User: The target is ATP synthase subunit delta from Campylobacterales.

Target sequence: MAALVAKRYVKALLDGEDAKSMANLLAVFEALASSFENEKFVDIISSPSIPTAAKEEILLAAVAGVKSDKVNNFLKLLGEKNRFELIPEIANQLSKEMAATNNAYTGSIFSDVDMDSKTVKALSAGLSTKVDANITLEFVKTDFDGIKVEVEDLGIELNFSKERINSSLIDHILKAI

Starting minibinder: SEEEKFKQALLIMEVAIEMSPVENLEFTKEFLKDRIKHFSKEKQEKLLKALEKYIEEKKAKSQ

Computed backbone of the complex, before any changes:
């Protein structure tokens, strides 16, 4: 299972690292993971006709500015096992480890009705107090009839009627529980 | 073969420059320059010209 294998790599990568170095590592692997949205890059990484050494050279060259023996050696380790395709899941697992360490999470509010920033902040504050974490919510306009609040890394999903959003800020905070 | 290795070096350069953040391009450039020193002087010159072209194209796209 890709998530379990990625967790093992992330645990090895983070051994001996503090919160600041975790953030730096996450930024590196998020940038690498974004390359997998490029079809040309994916075609090259998945091609059996391209030697693993060439794939490794591409990745090492792309991260040369990071100046990290740890990143370089980790990429070489992935190459030895032909696991470069795990990089997006490694970035995901790094993000989860950083969130857990910082007790800080991001989530989304989905609705077909616009929501002002004061209401978004009030919901974030109410939810943060309820679960004893630092939660930041982002509004995403969708076709969902109602209001859905998700914080995936905490396994949170809350649903509200649109009628509750027309209520006072205090009422929203009390109902976010 | 030597021709396959030359084409592979061009591919590595094109993709690595495309994936490298603009602020890191000088470091990626120096890494790639070090990796082509086993080619003949004539081929190194061709590879360096291609590398500069890829860098210029990357910078233009990021502006």

Advisor: Every structure and every gain, loss or neutral effect described here is a computational estimate, not a measurement.

User: V15, in the binder's first helix, rests against target I44 and I58. Does V15M favour or disfavour binding?

Advisor: It is predicted to favour binding, and this mutant becomes the reference. M15 keeps both contacts and also reaches target K40 and F41. The longer, flexible side chain probably covers more of this largely hydrophobic patch than valine can.

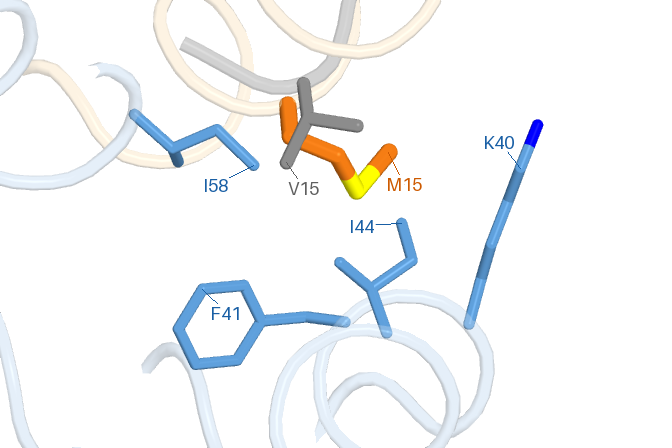
V15M, with the old side chain in gray, the new one in orange, and target K40, F41, I44 and I58 in blue. Dashes in these pictures mark polar contacts in a single prediction; the discussion ignores those that don't recur across predictions.

User: F27, in the binder's second helix, lies over target A64, G65 and K67. Is the F27A mutant worse at binding than the reference?

Advisor: No, it is predicted to be equivalent, so the reference keeps F27. Alanine touches only target A64, which suggests that the ring's other contacts add little.

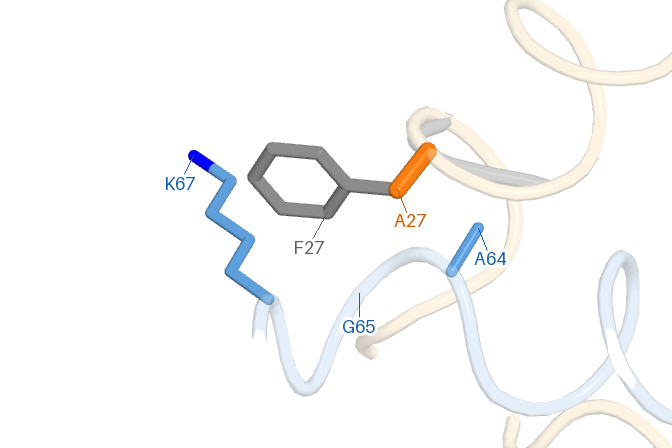
F27A beside target A64, G65 and K67.

User: Binder N24, also in the second helix, sits against target G65. After N24S, how well does the design bind?

Advisor: Probably about as well as before, by the prediction, and N24 stays. Serine only grazes target G65, so close contact there seems dispensable.

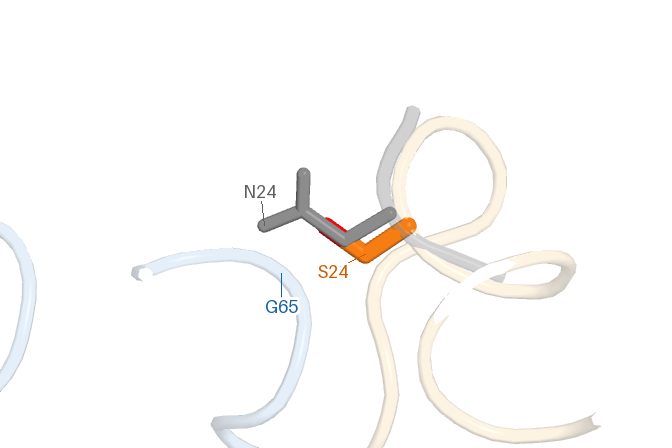
N24S next to target G65.

User: M19, in the binder's first helix, contacts target S35, F41, L59 and A62. I'm worried M19Y might wreck binding. Should I be?

Advisor: Yes, binding is predicted to worsen sharply. The mutant has no reliable placement on the target, so its contacts are unknown. A rigid ring with a polar hydroxyl may not fit where methionine can bend into place.

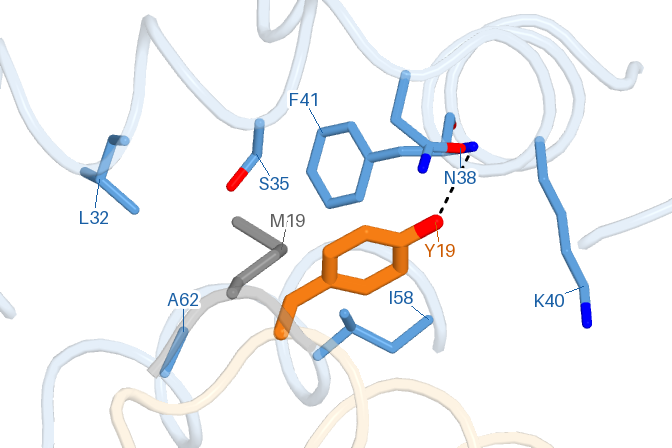
M19Y among target residues including S35, F41, I58 and A62.

User: P21, in a binder loop, just brushes target A62. Does P21L help or hurt?

Advisor: It hurts predicted binding badly, and no trustworthy bound arrangement emerges. So slight a contact does not explain the loss. Proline restricts the backbone and may shape the turn between the binder's helices.

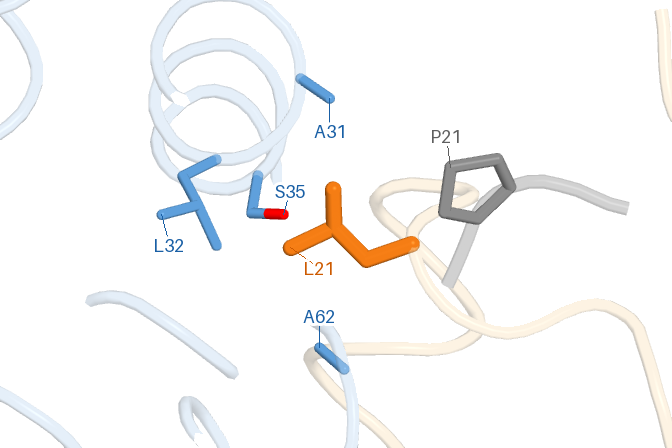
P21L overlaid on the reference's pose, near target A31, L32, S35 and A62.

User: F31, in the binder's second helix, presses against target L60, A61 and A64. Is the F31M mutant better, worse or the same as the reference?

Advisor: Much worse, in the prediction. M31 keeps target L60 and A61 but trades A64 for E57. Other contacts shift too: binder Q8 leaves target A54 for I50 and a hydrogen bond to the S49 backbone, binder I12 loses target E57, and binder M19 swaps target L59 for N38. The broad, flat ring may help seat the whole binder.

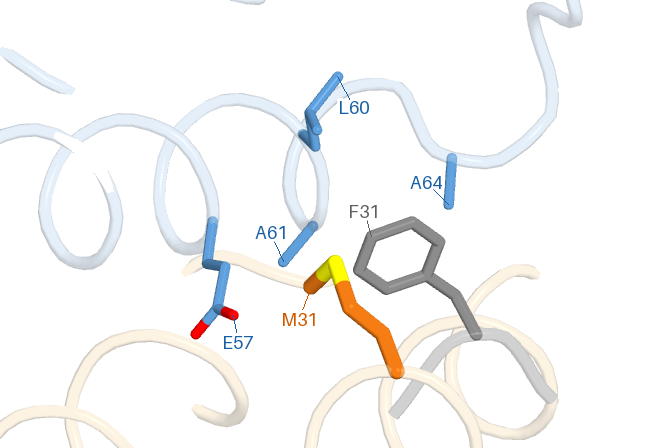
F31M with target E57, L60, A61 and A64.

User: Q8, in the binder's first helix, touches target A54. Comment on whether Q8L favours or disfavours binding.

Advisor: It is predicted to do neither, so Q8 stays. Leucine keeps target A54 and adds P51, but extra nonpolar contact at this edge apparently brings little.

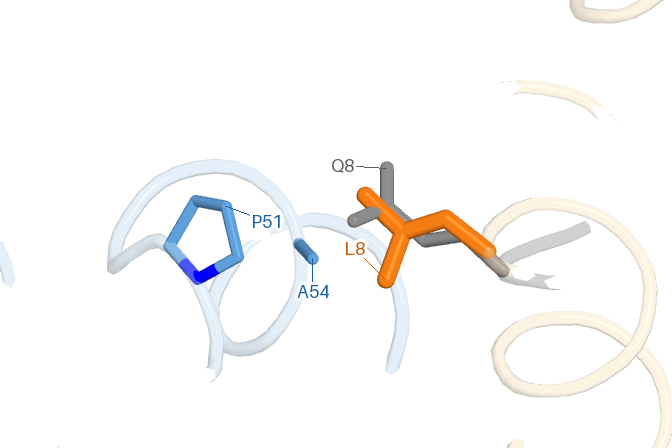
Q8L near target P51 and A54.

User: Back to binder M19, which meets target S35, F41, L59 and A62. Does the M19F mutant bind worse than the reference?

Advisor: Yes, it is predicted to be far worse. F19 keeps target S35 and F41 and gains N38, but loses L59 and A62, while binder L11 comes off target I44. Since phenylalanine and tyrosine both fare poorly, ring bulk is a likelier problem than the hydroxyl.

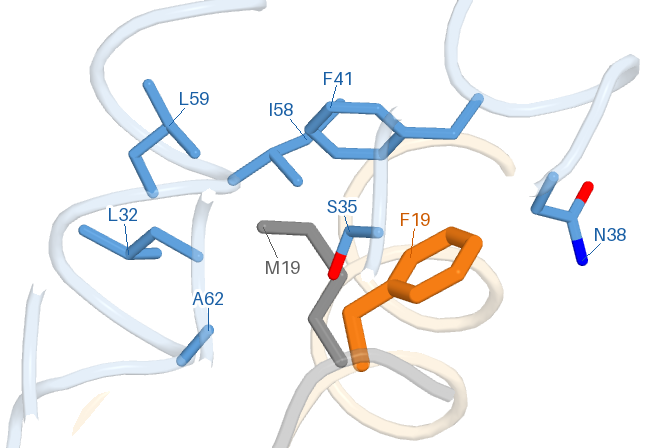
M19F among target residues including S35, N38, F41, L59 and A62.

User: Binder F31 covers target L60, A61 and A64. How well does the design bind after F31K?

Advisor: Probably far less well, according to the prediction. K31 merely skims target E57. Binder Q8, I12 and M19 lose target A54, E57 and L59, respectively. New contacts do not compensate: binder M19 meets target N38, binder S20 meets target A61, and binder N24 hydrogen-bonds to the target's A64 backbone. A charge suits this nonpolar patch poorly, but methionine also falls short, so losing the ring is the likely common cause.

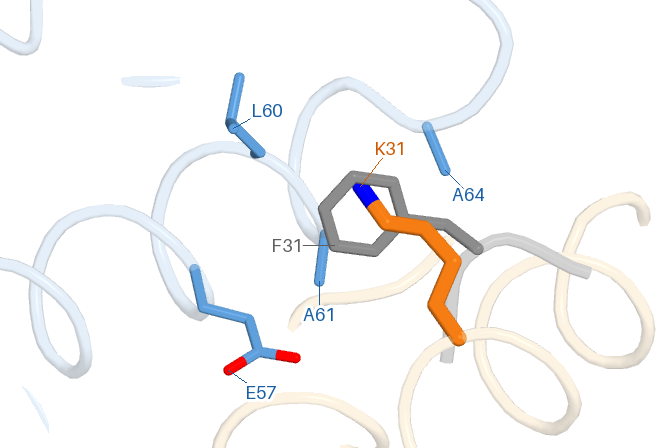
F31K beside target E57, L60, A61 and A64.

User: T28, in the binder's second helix, nestles against target A61 and hydrogen-bonds to its backbone. Should I worry that T28I might wreck binding?

Advisor: Yes, predicted binding falls steeply, and the mutant cannot be placed with confidence. Isoleucine is branched like threonine but is larger and has no hydroxyl, so it cannot make that hydrogen bond and may crowd the target helix.

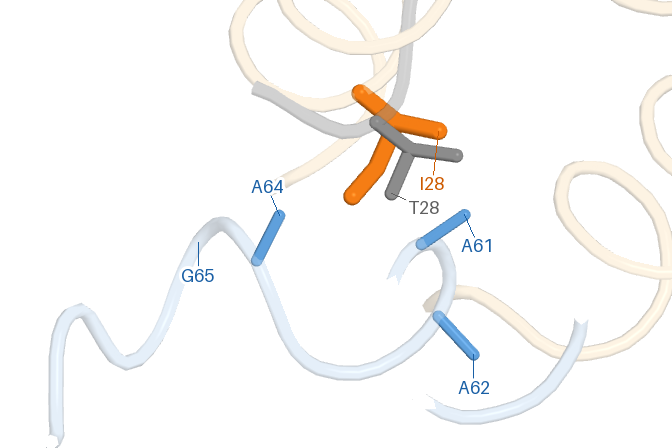
T28I with target A61, A62, A64 and G65.

User: I12, in the binder's first helix, lies against target A54, E57 and I58. Does I12R help or hurt?

Advisor: It hurts greatly in the prediction, leaving no dependable model of the complex. Although target E57 offers an opposite charge, the site probably needs compact hydrophobic packing, which a long, charged arginine would disrupt.

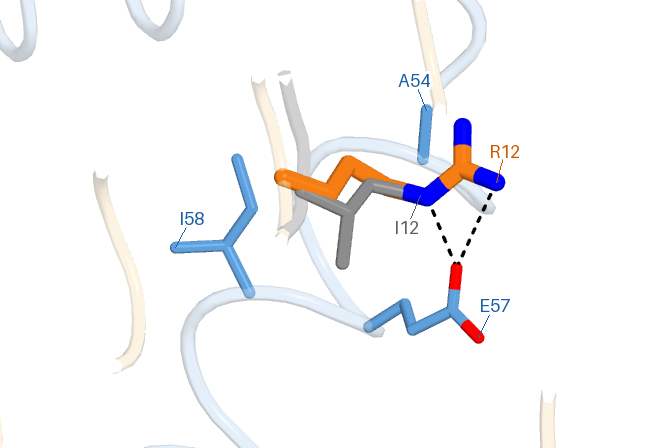
I12R next to target A54, E57 and I58.

User: R35, in the binder's second helix, leans on target E57 and forms a salt bridge with it. Is the R35K mutant better, worse or the same for binding?

Advisor: About the same, as computed, and the reference keeps R35. Lysine still touches target E57 but without the salt bridge, so that exact pairing seems unnecessary. Both residues are positive, which leaves the value of the charge itself untested.

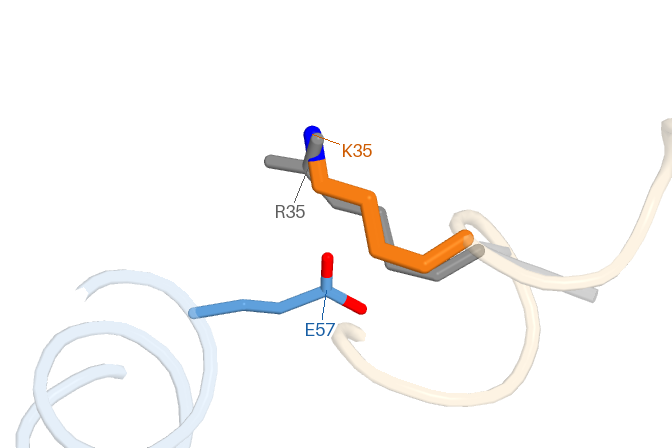
R35K beside target E57.

User: Returning to binder T28, with its packing and backbone hydrogen bond at target A61, does T28L favour or disfavour binding?

Advisor: It is predicted to disfavour binding strongly, with no convincing bound structure. Two differently shaped hydrophobic residues now do badly here. That points to threonine's hydroxyl, its small size or both, and these mutants cannot separate the two.

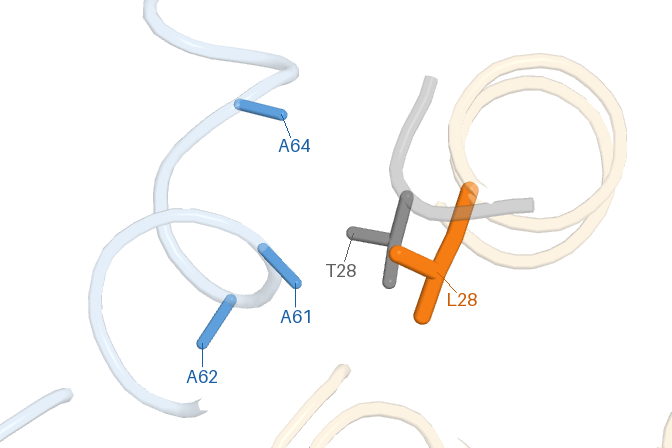
T28L near target A61, A62 and A64.

User: A16, in the binder's first helix, lightly touches target I58, A61 and A62. Is the A16I mutant a worse binder than the reference?

Advisor: Yes, it is predicted to be much worse, and its position on the target is uncertain. Alanine's light contacts need not mean spare room: its small size probably lets the binder and target helices approach closely.

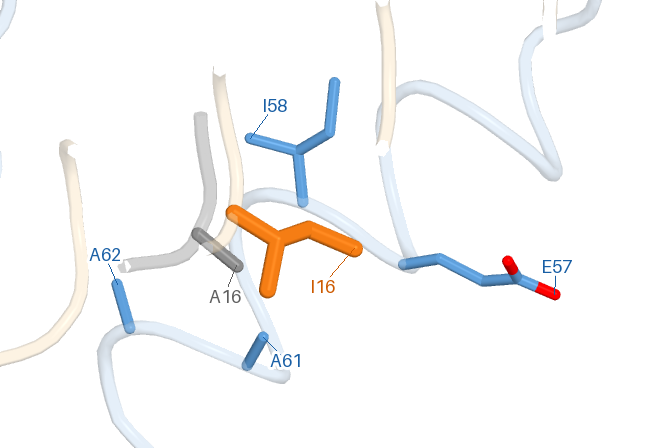
A16I with target E57, I58, A61 and A62.

User: Binder N24 contacts target G65. After N24M, how well does the design bind?

Advisor: It is expected to bind far less well, and no reliable docked arrangement appears. Serine is tolerated, so a short polar residue may be what matters. Asparagine and serine both often stabilise the start of a helix, though the contacts do not establish that explanation.

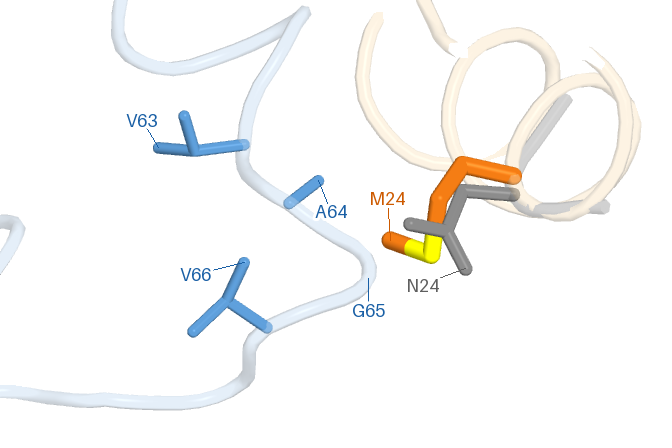
N24M overlaid on the reference's pose, near target V63, A64, G65 and V66.

User: Binder M19 sits against target S35, F41, L59 and A62. I'm worried M19I might wreck binding. Should I be?

Advisor: No, it is predicted to enhance binding, and this mutant, which also carries V15M, becomes the reference. I19 keeps target S35, F41 and A62 while giving up L59. Elsewhere, binder L11 gains target I50, and binder E18 forms a hydrogen bond to target N38. Compact isoleucine may let the first helix settle more snugly than methionine or the aromatic rings allow.

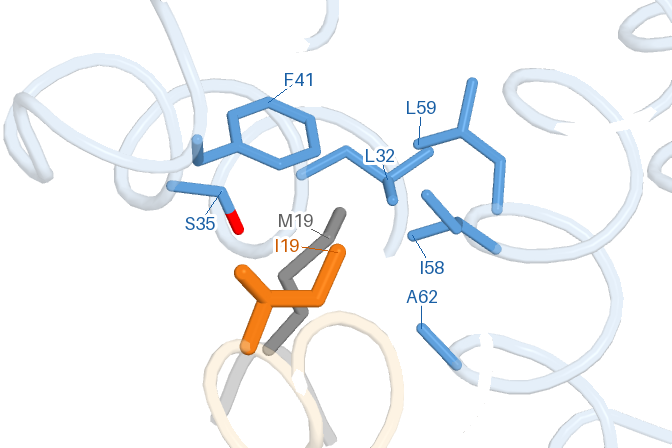
M19I among target residues including S35, F41, L59 and A62.

User: E14, in the binder's first helix, forms a salt bridge with target K40. Does E14A help or hurt?

Advisor: Neither, in the prediction, so E14 stays. Alanine makes no lasting contact with the target. The bridge seems to contribute little, as is common when water competes for surface charges.

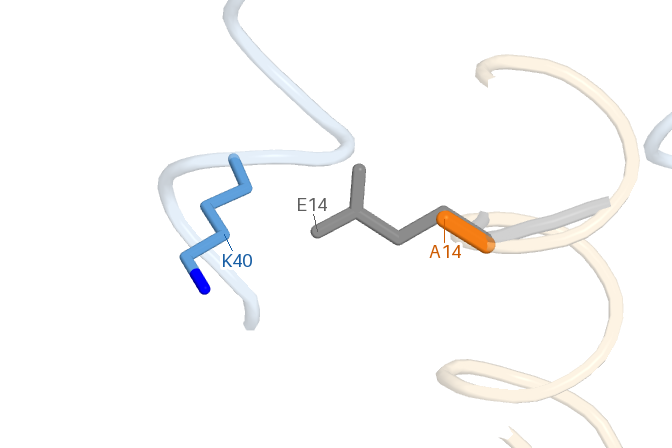
E14A next to target K40.

User: Binder Q8 rests on target A54. Is the Q8E mutant better, worse or the same as the reference?

Advisor: Predicted binding is about the same, and the reference is unchanged. E8 keeps the contact with target A54. With glutamine, leucine and glutamate all tolerated, this position appears fairly indifferent to polarity.

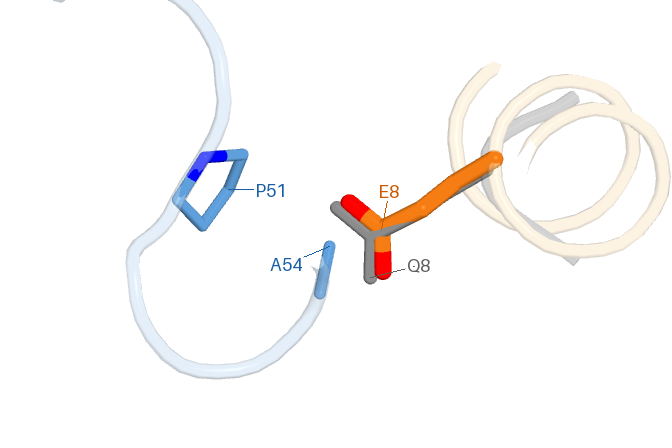
Q8E beside target P51 and A54.

User: Which design is best overall?

Advisor: The one carrying V15M and M19I. It is predicted to bind far better than the starting design, and its interface is modelled with confidence.

Final sequence: SEEEKFKQALLIMEMAIEISPVENLEFTKEFLKDRIKHFSKEKQEKLLKALEKYIEEKKAKSQ

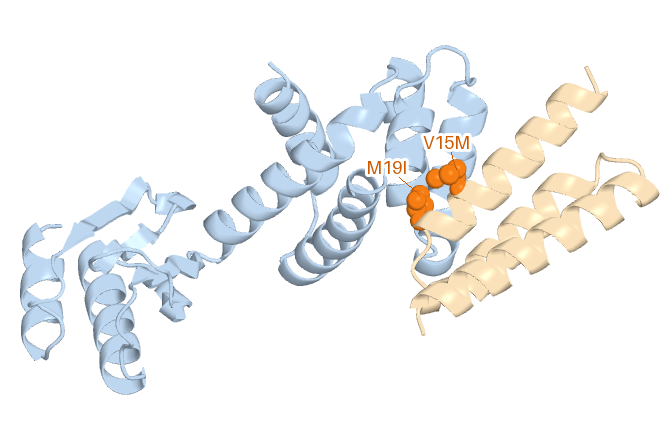
The whole final complex, with the target in pale blue, the binder in pale orange, and the side chains changed by V15M and M19I as orange spheres.

User: What does this target want from a binder?

Advisor: The predictions favour two binder helices fitted closely to the mostly nonpolar surface around target F41, I44 and I58 through A64. On the binder's first helix, they favour flexible methionine at 15, reaching target F41, and compact isoleucine at 19, against target S35, F41 and A62. They also support keeping hydrophobic I12 and small A16 in that helix. On the second, the key binder residues appear to be T28, whose hydroxyl meets the target's A61 backbone, and F31, whose ring covers target L60, A61 and A64. Around the binder's turn, they favour proline at 21 and a short polar residue at 24.

Binder positions 8, 14, 27 and 35 tolerate the mutations tried, and neither salt bridge looks essential when removed on its own. The binder changes to avoid, on these predictions, are aromatic rings at 19, larger hydrophobic residues at 16, 24 or 28, arginine at 12, leucine at 21, and flexible chains in place of the ring at 31.